The target was small ribosomal subunit protein bS16.

Target sequence: MVVIRLARFGRKKRPFYRIVVTDSRKRRDSGWIESIGYYNPLTDPVTVKIDEERLNYWLGVGAKMSERVKKLSGK

Starting nanobody (VHH), numbered sequentially along the chain: QVQLQESGGGLVQAGGSLRLSCAASGSTVEDNTNGWYRQAPGKEREFVAAILRNGRTVYADSVKGRFTISRDNAKNTVYLQMNSLKPEDTAVYYCAVHERSRRGKDYWGQGTQVTVSS

All structures and outcomes were computational predictions, with nothing measured in a laboratory.

## Variant 1

By prediction, Asn54Phe in the binder's CDR2 was a gain for binding. Asparagine had only grazed target Ser30, whereas phenylalanine rested against target Asp29. Binder Arg53 also gained packing and a backbone hydrogen bond with target Ser30, suggesting that the larger side chain helped seat the loop. The mutation was kept.

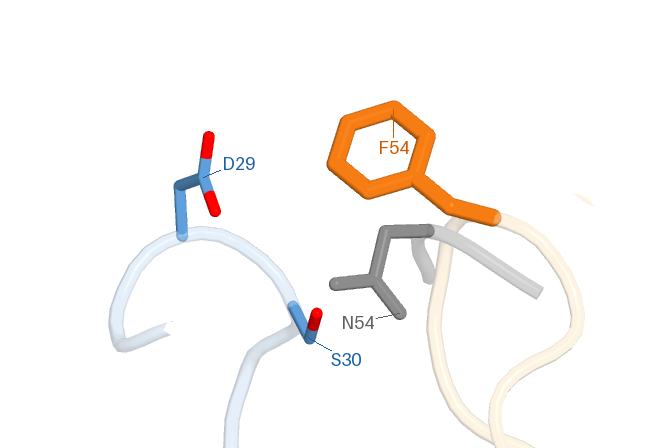
Asn54Phe beside target Asp29 and Ser30, with the old side chain gray, the new one orange and target residues blue. In every panel, a dashed line is a polar contact in that particular model; a bond that most other predictions lack is treated as absent in the text.

## Variant 2

For Leu52Gly in CDR2 with Ser101Gln and Arg102Lys in CDR3, predicted binding was far lower. The original residues had contacted target Ser30, Arg18 and the Phe9/Phe16 pair, respectively. No reliable complex emerged, so the loss could not be traced to one contact or mutation.

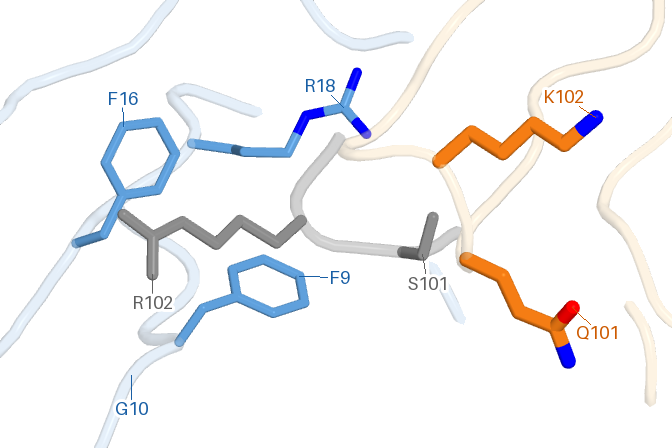
Arg102Lys and Ser101Gln overlaid on the earlier pose, near target Phe9, Phe16 and Arg18.

## Variant 3

Arg100Tyr in CDR3 gave a worse predicted binder. Arginine had lain against target Trp32, and tyrosine extended this contact to target Asp29 and Gly31. However, binder Ser101 lost its backbone hydrogen bond to target Arg18, which may have outweighed the added packing.

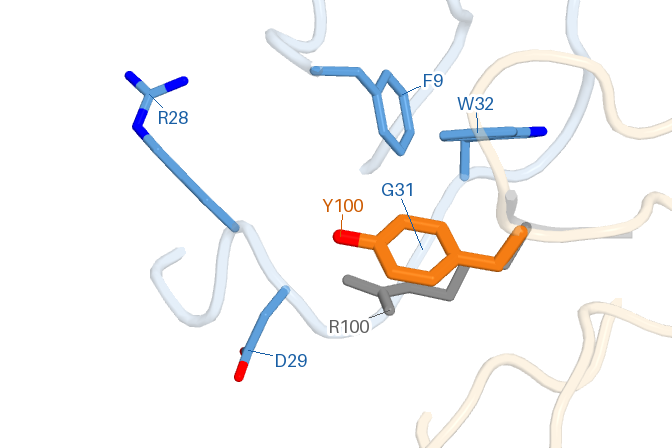
Arg100Tyr with target Phe9, Asp29, Gly31 and Trp32.

## Variant 4

As modelled, Leu52Val with Val58Thr in CDR2 was a loss for binding. Binder Val52 still touched target Ser30, and the threonine added a hydrogen bond to target Asp23. Binder Arg53 and Phe54, however, lost their packing against target Ser30 and Asp29, suggesting a less snug loop.

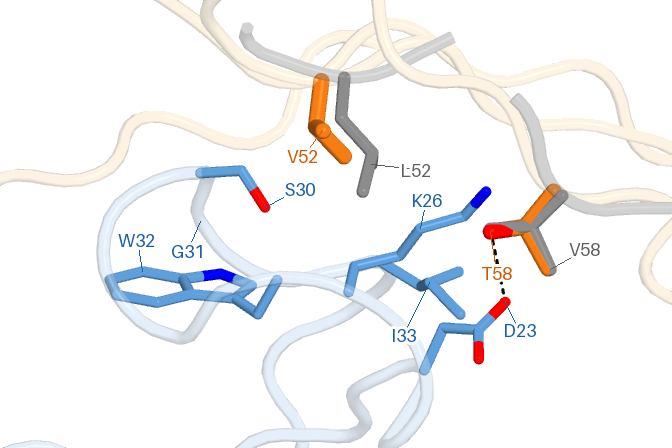
Val58Thr and Leu52Val with target Asp23, Lys26, Ser30 and Ile33.

## Variant 5

For Arg56Ser in CDR2 with Arg100Tyr and Ser101Gly in CDR3, predicted binding was higher. Binder Ser56 packed against target Lys26, replacing a positive charge that had sat near target Arg27. Binder Tyr100 covered target Gly31 and Trp32, while the glycine preserved the backbone bond to target Arg18.

Because Arg100Tyr alone had been unfavorable, its partners probably mattered, perhaps by easing repulsion or letting the loop accommodate the ring. All three mutations were carried forward.

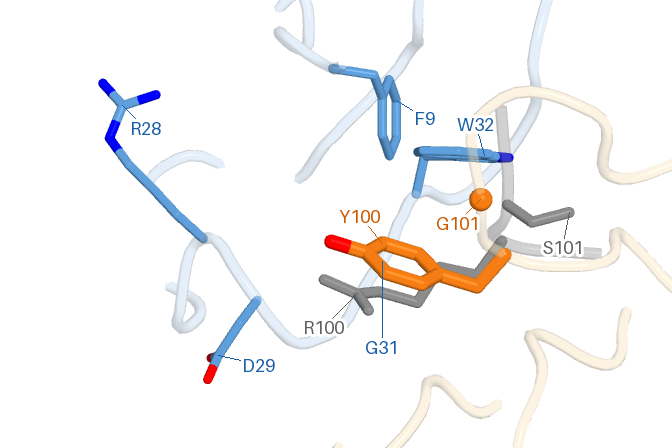
Arg100Tyr and Ser101Gly near target Phe9, Gly31 and Trp32.

## Variant 6

Thr33Leu in CDR1 with Leu52Ser and Arg53Tyr in CDR2 gave a far worse predicted binder. Binder Thr33 had hydrogen-bonded to the backbone of target Trp32, and Arg53 to that of target Asp29 and Ser30, while the leucine had touched target Lys26 and Ser30. The variant could not be placed reliably, although leucine at binder position 33 lacked a hydroxyl to make the original bond.

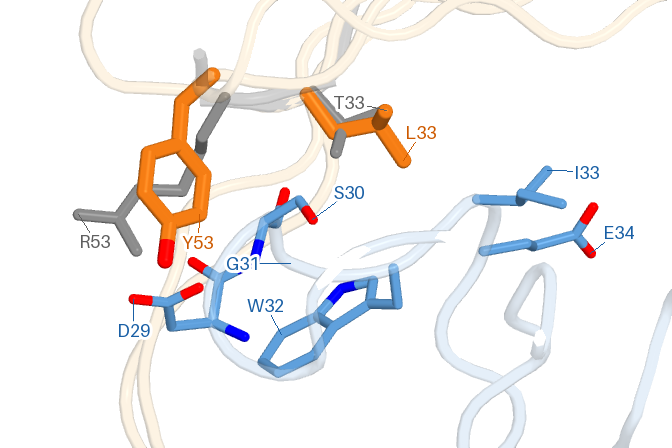
Thr33Leu and Arg53Tyr overlaid on the earlier pose, near target Asp29, Ser30 and Trp32.

## Variant 7

By prediction, Phe54Tyr and Val58Phe in CDR2 with Glu99Tyr in CDR3 were a large loss for binding. Binder position 54 lost contact with target Arg27, as did binder Leu52 with target Lys26. Binder Phe58 additionally reached target Val2, and Tyr99 gained a backbone bond to target Arg18. The added bulk may have disturbed the fit, but the contacts did not explain so large a drop.

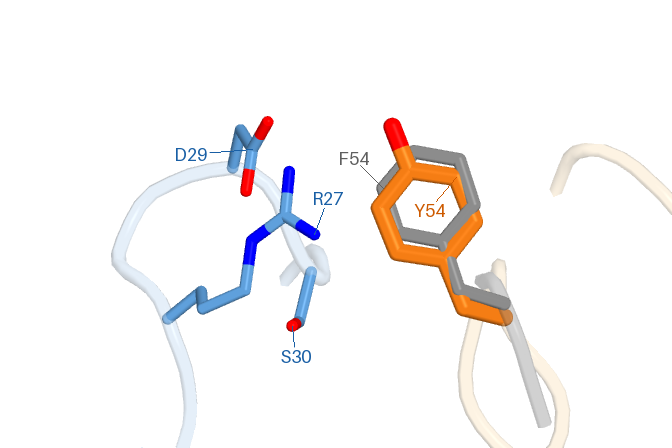
Phe54Tyr beside target Arg27, Asp29 and Ser30.

## Variant 8

For Ser56Ala in CDR2 with Gly101Gln in CDR3, computed binding was far lower. Alanine retained the contact with target Lys26, but glutamine lost the backbone bond to target Arg18 and only brushed target Phe9. Binder Arg102 also came away from target Phe9 and Phe16. This pointed to the CDR3 mutation, although it was not tested alone.

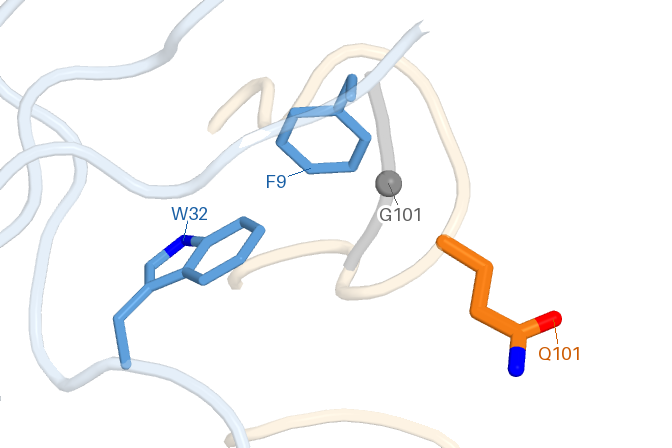
Gly101Gln near target Phe9 and Trp32.

## Variant 9

Thr28Ile with Asp31Lys in CDR1 gave a better predicted binder. Neither position touched the target consistently, before or after. Binder Arg53 gained packing against target Gly31, while binder Phe54 lost it against target Arg27. These shifts did not clearly explain the gain, which may have been indirect. Both mutations entered the best design so far.

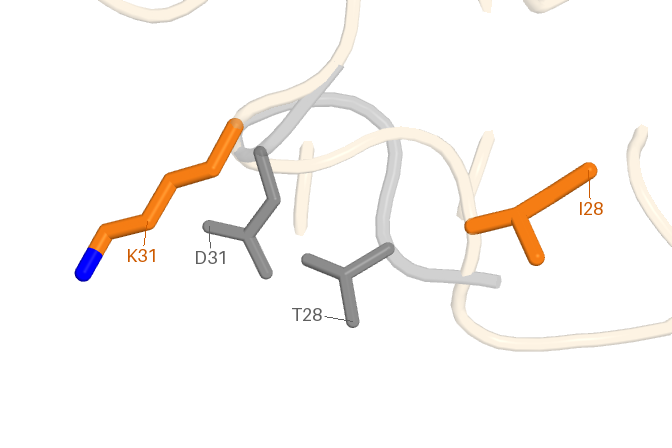
Thr28Ile and Asp31Lys, with no target residue close enough to be drawn.

## Variant 10

As modelled, Arg53Tyr in CDR2 with Tyr100Phe and Arg103Gly in CDR3 was a large loss for binding. Binder Arg53 had held the target backbone at Asp29 and Ser30, binder Tyr100 had covered target Phe9, Gly31 and Trp32, and binder Arg103 had scarcely reached target Arg18. No dependable pose was obtained. Variant 6 shared both Arg53Tyr and this result, but neither variant isolated the mutation.

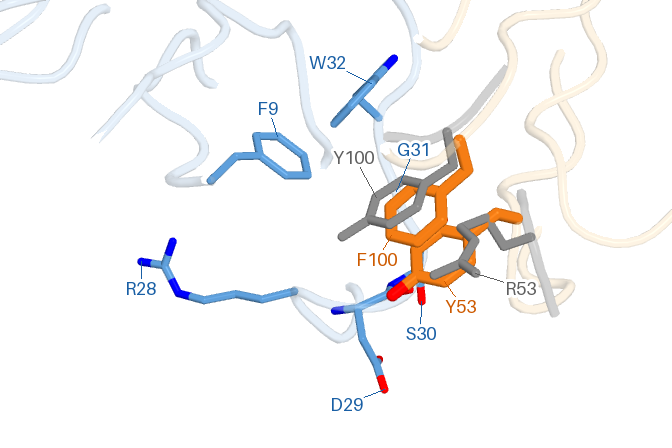
Arg53Tyr and Tyr100Phe overlaid on the earlier pose, near target Phe9, Asp29, Ser30 and Trp32.

## Variant 11

For Thr33Met in CDR1, predicted binding was far lower. Threonine had hydrogen-bonded to the backbone of target Trp32 and nestled against target Trp32 and Ile33. With methionine, the complex could not be modelled confidently. Like the leucine tried earlier, methionine is larger and has no hydroxyl, suggesting that this site needed a compact hydrogen-bonding side chain.

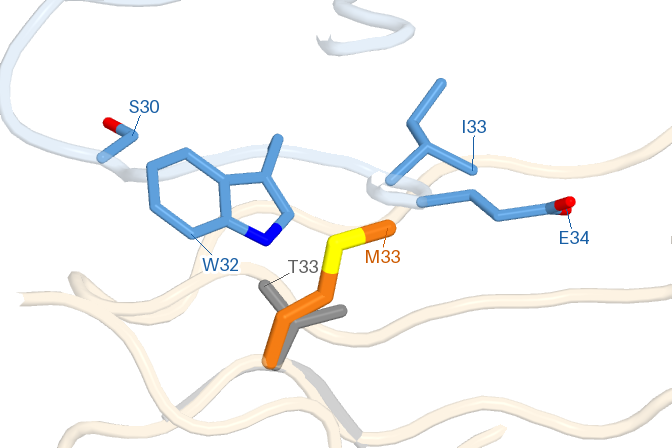
Thr33Met overlaid on the earlier pose, near target Trp32, Ile33 and Glu34.

## Variant 12

Tyr100Trp in CDR3 gave a worse predicted binder. Both rings contacted target Phe9, Gly31 and Trp32, and binder His98 gained packing against target Glu34. The contacts therefore did not account for the decline, though the larger indole may have fitted less well.

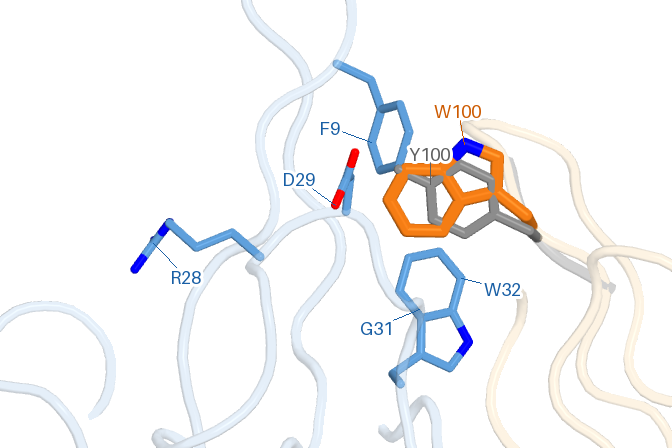
Tyr100Trp with target Phe9, Gly31 and Trp32.

## Variant 13

By prediction, Arg53Thr, Phe54Gly and Thr57Gly in CDR2 were a large loss for binding. Binder Thr53 and Gly54 hydrogen-bonded to the backbone of target Ser30, but the earlier packing across target Asp29 to Gly31 disappeared. Binder position 57 lost its backbone bond to target Lys26, and binder His98 its bond to target Ile33. Smaller side chains and two flexible glycines probably loosened the loop.

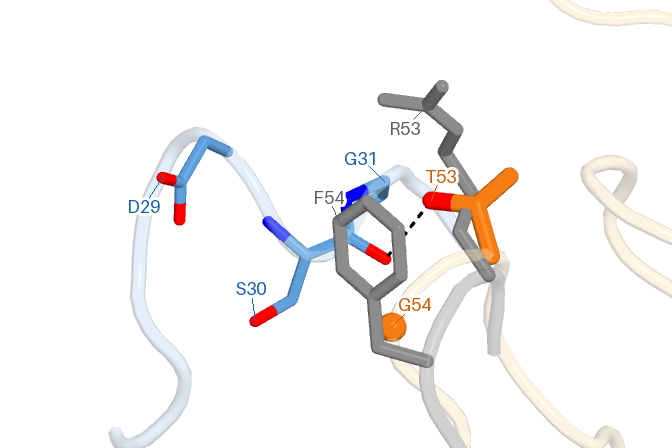
Arg53Thr and Phe54Gly beside target Asp29, Ser30 and Gly31.

## Variant 14

For Leu52Tyr in CDR2 with Arg102Lys and Gly104Ala in CDR3, computed binding was lower. Tyrosine kept leucine's contacts, spread onto target Gly31 and Trp32, and hydrogen-bonded to target Thr22 and Asp23. Lysine stayed against target Phe9 and Phe16 and gained a backbone bond to target Arg18, while alanine traded such a bond for packing.

Elsewhere, binder Thr33, Tyr37 and Glu44 lost packing against target Ile33, Glu34 and Tyr57, respectively. The local gains may have come at the expense of the wider fit.

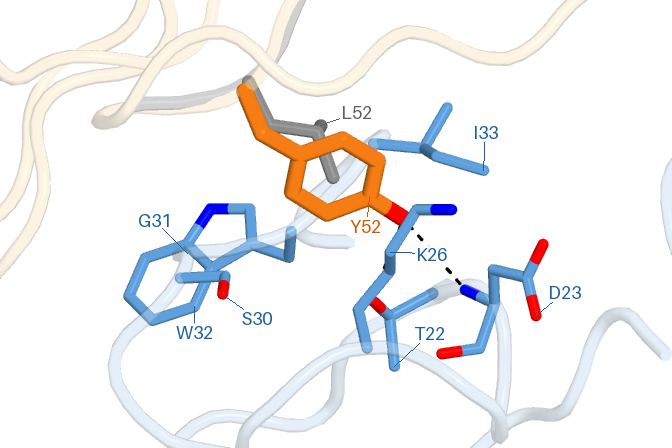
Leu52Tyr among target Thr22, Asp23, Lys26, Ser30, Trp32 and Ile33.

## Variant 15

Leu52His with Ser56Gly in CDR2 gave a far worse predicted binder. Both original residues had leaned on target Lys26, and the leucine also on target Ser30 and Ile33. The variant's placement was too uncertain to assign contacts, but a polar ring and a missing side chain plausibly weakened this packing.

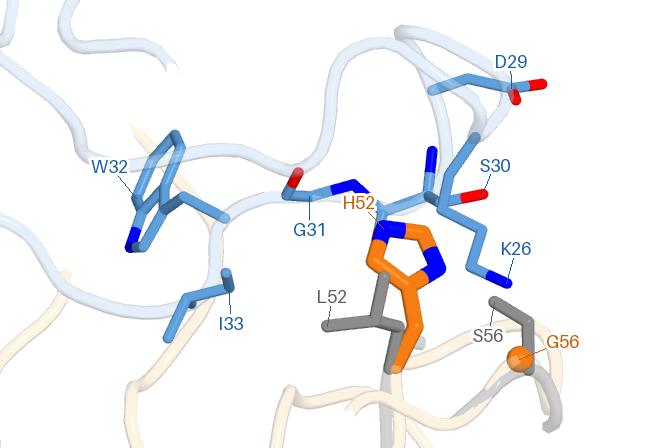
Leu52His and Ser56Gly overlaid on the earlier pose, near target Lys26, Ser30 and Ile33.

## Variant 16

As modelled, Gly101Pro in CDR3 was a large loss for binding. The backbone bond to target Arg18 gave way to a glancing contact with target Phe9. Proline restricts the backbone and lacks an amide hydrogen, but glutamine had also lost this bond, so a need for a small residue was the more general inference.

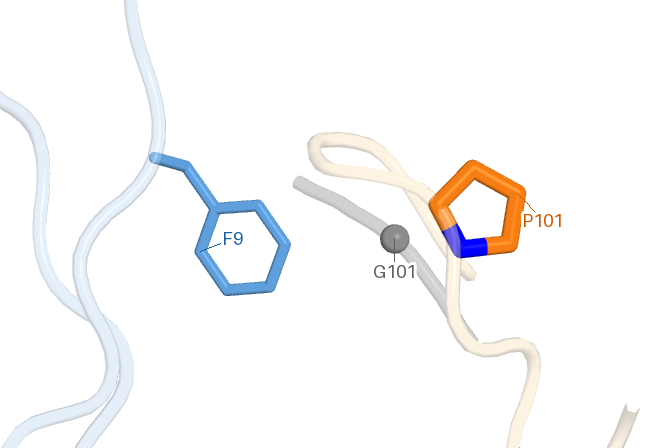
Gly101Pro near target Phe9.

## Final design and target preferences

Variant 9 was the best overall and was predicted to bind far better than the starting nanobody. It carried Thr28Ile, Asp31Lys, Asn54Phe, Arg56Ser, Arg100Tyr and Ser101Gly, and its interface was modelled with confidence.

Final sequence: QVQLQESGGGLVQAGGSLRLSCAASGSIVEKNTNGWYRQAPGKEREFVAAILRFGSTVYADSVKGRFTISRDNAKNTVYLQMNSLKPEDTAVYYCAVHEYGRRGKDYWGQGTQVTVSS

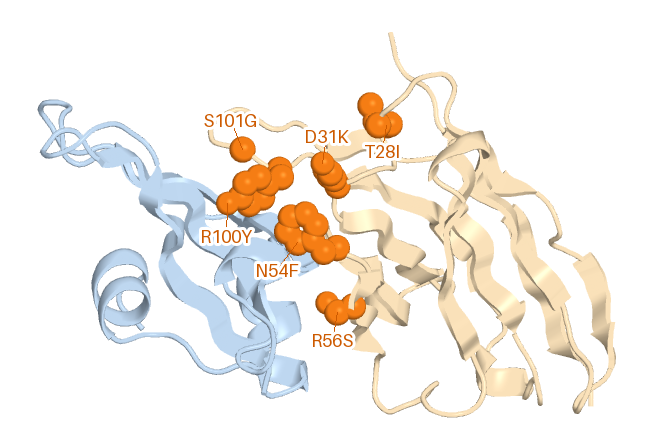
The final complex, with the target pale blue, the binder pale orange and side chains that differ from the start as orange spheres.

The predictions favored a binder that gripped the target's Asp29 to Ile33 stretch through close packing and hydrogen bonds to its backbone. On the binder, this meant a compact hydroxyl-bearing Thr33, an aliphatic Leu52, hydrogen-bonding Arg53 and His98, and an aromatic Phe54, with a small, uncharged Ser56 beside target Lys26. Binder Tyr100 was favored when it arrived with Ser56 and Gly101.

Binder Gly101 and Gly104 offered their backbones to target Arg18, and the long side chain of binder Arg102 lay against target Phe9 and Phe16. The binder's framework, which was never varied, contributed Tyr37 against target Glu34, Arg45 against target Arg54, and Phe47 against target Ile33, Tyr57 and Trp58.

In single mutations of the binder, the predictions disfavored methionine at 33, tryptophan at 100 and proline at 101. Combined mutations argued, less directly, against replacing Leu52 or Arg53, placing glutamine at 101, or stripping CDR2 side chains to glycine. Extra contacts were often not rewarded when established ones were lost with them.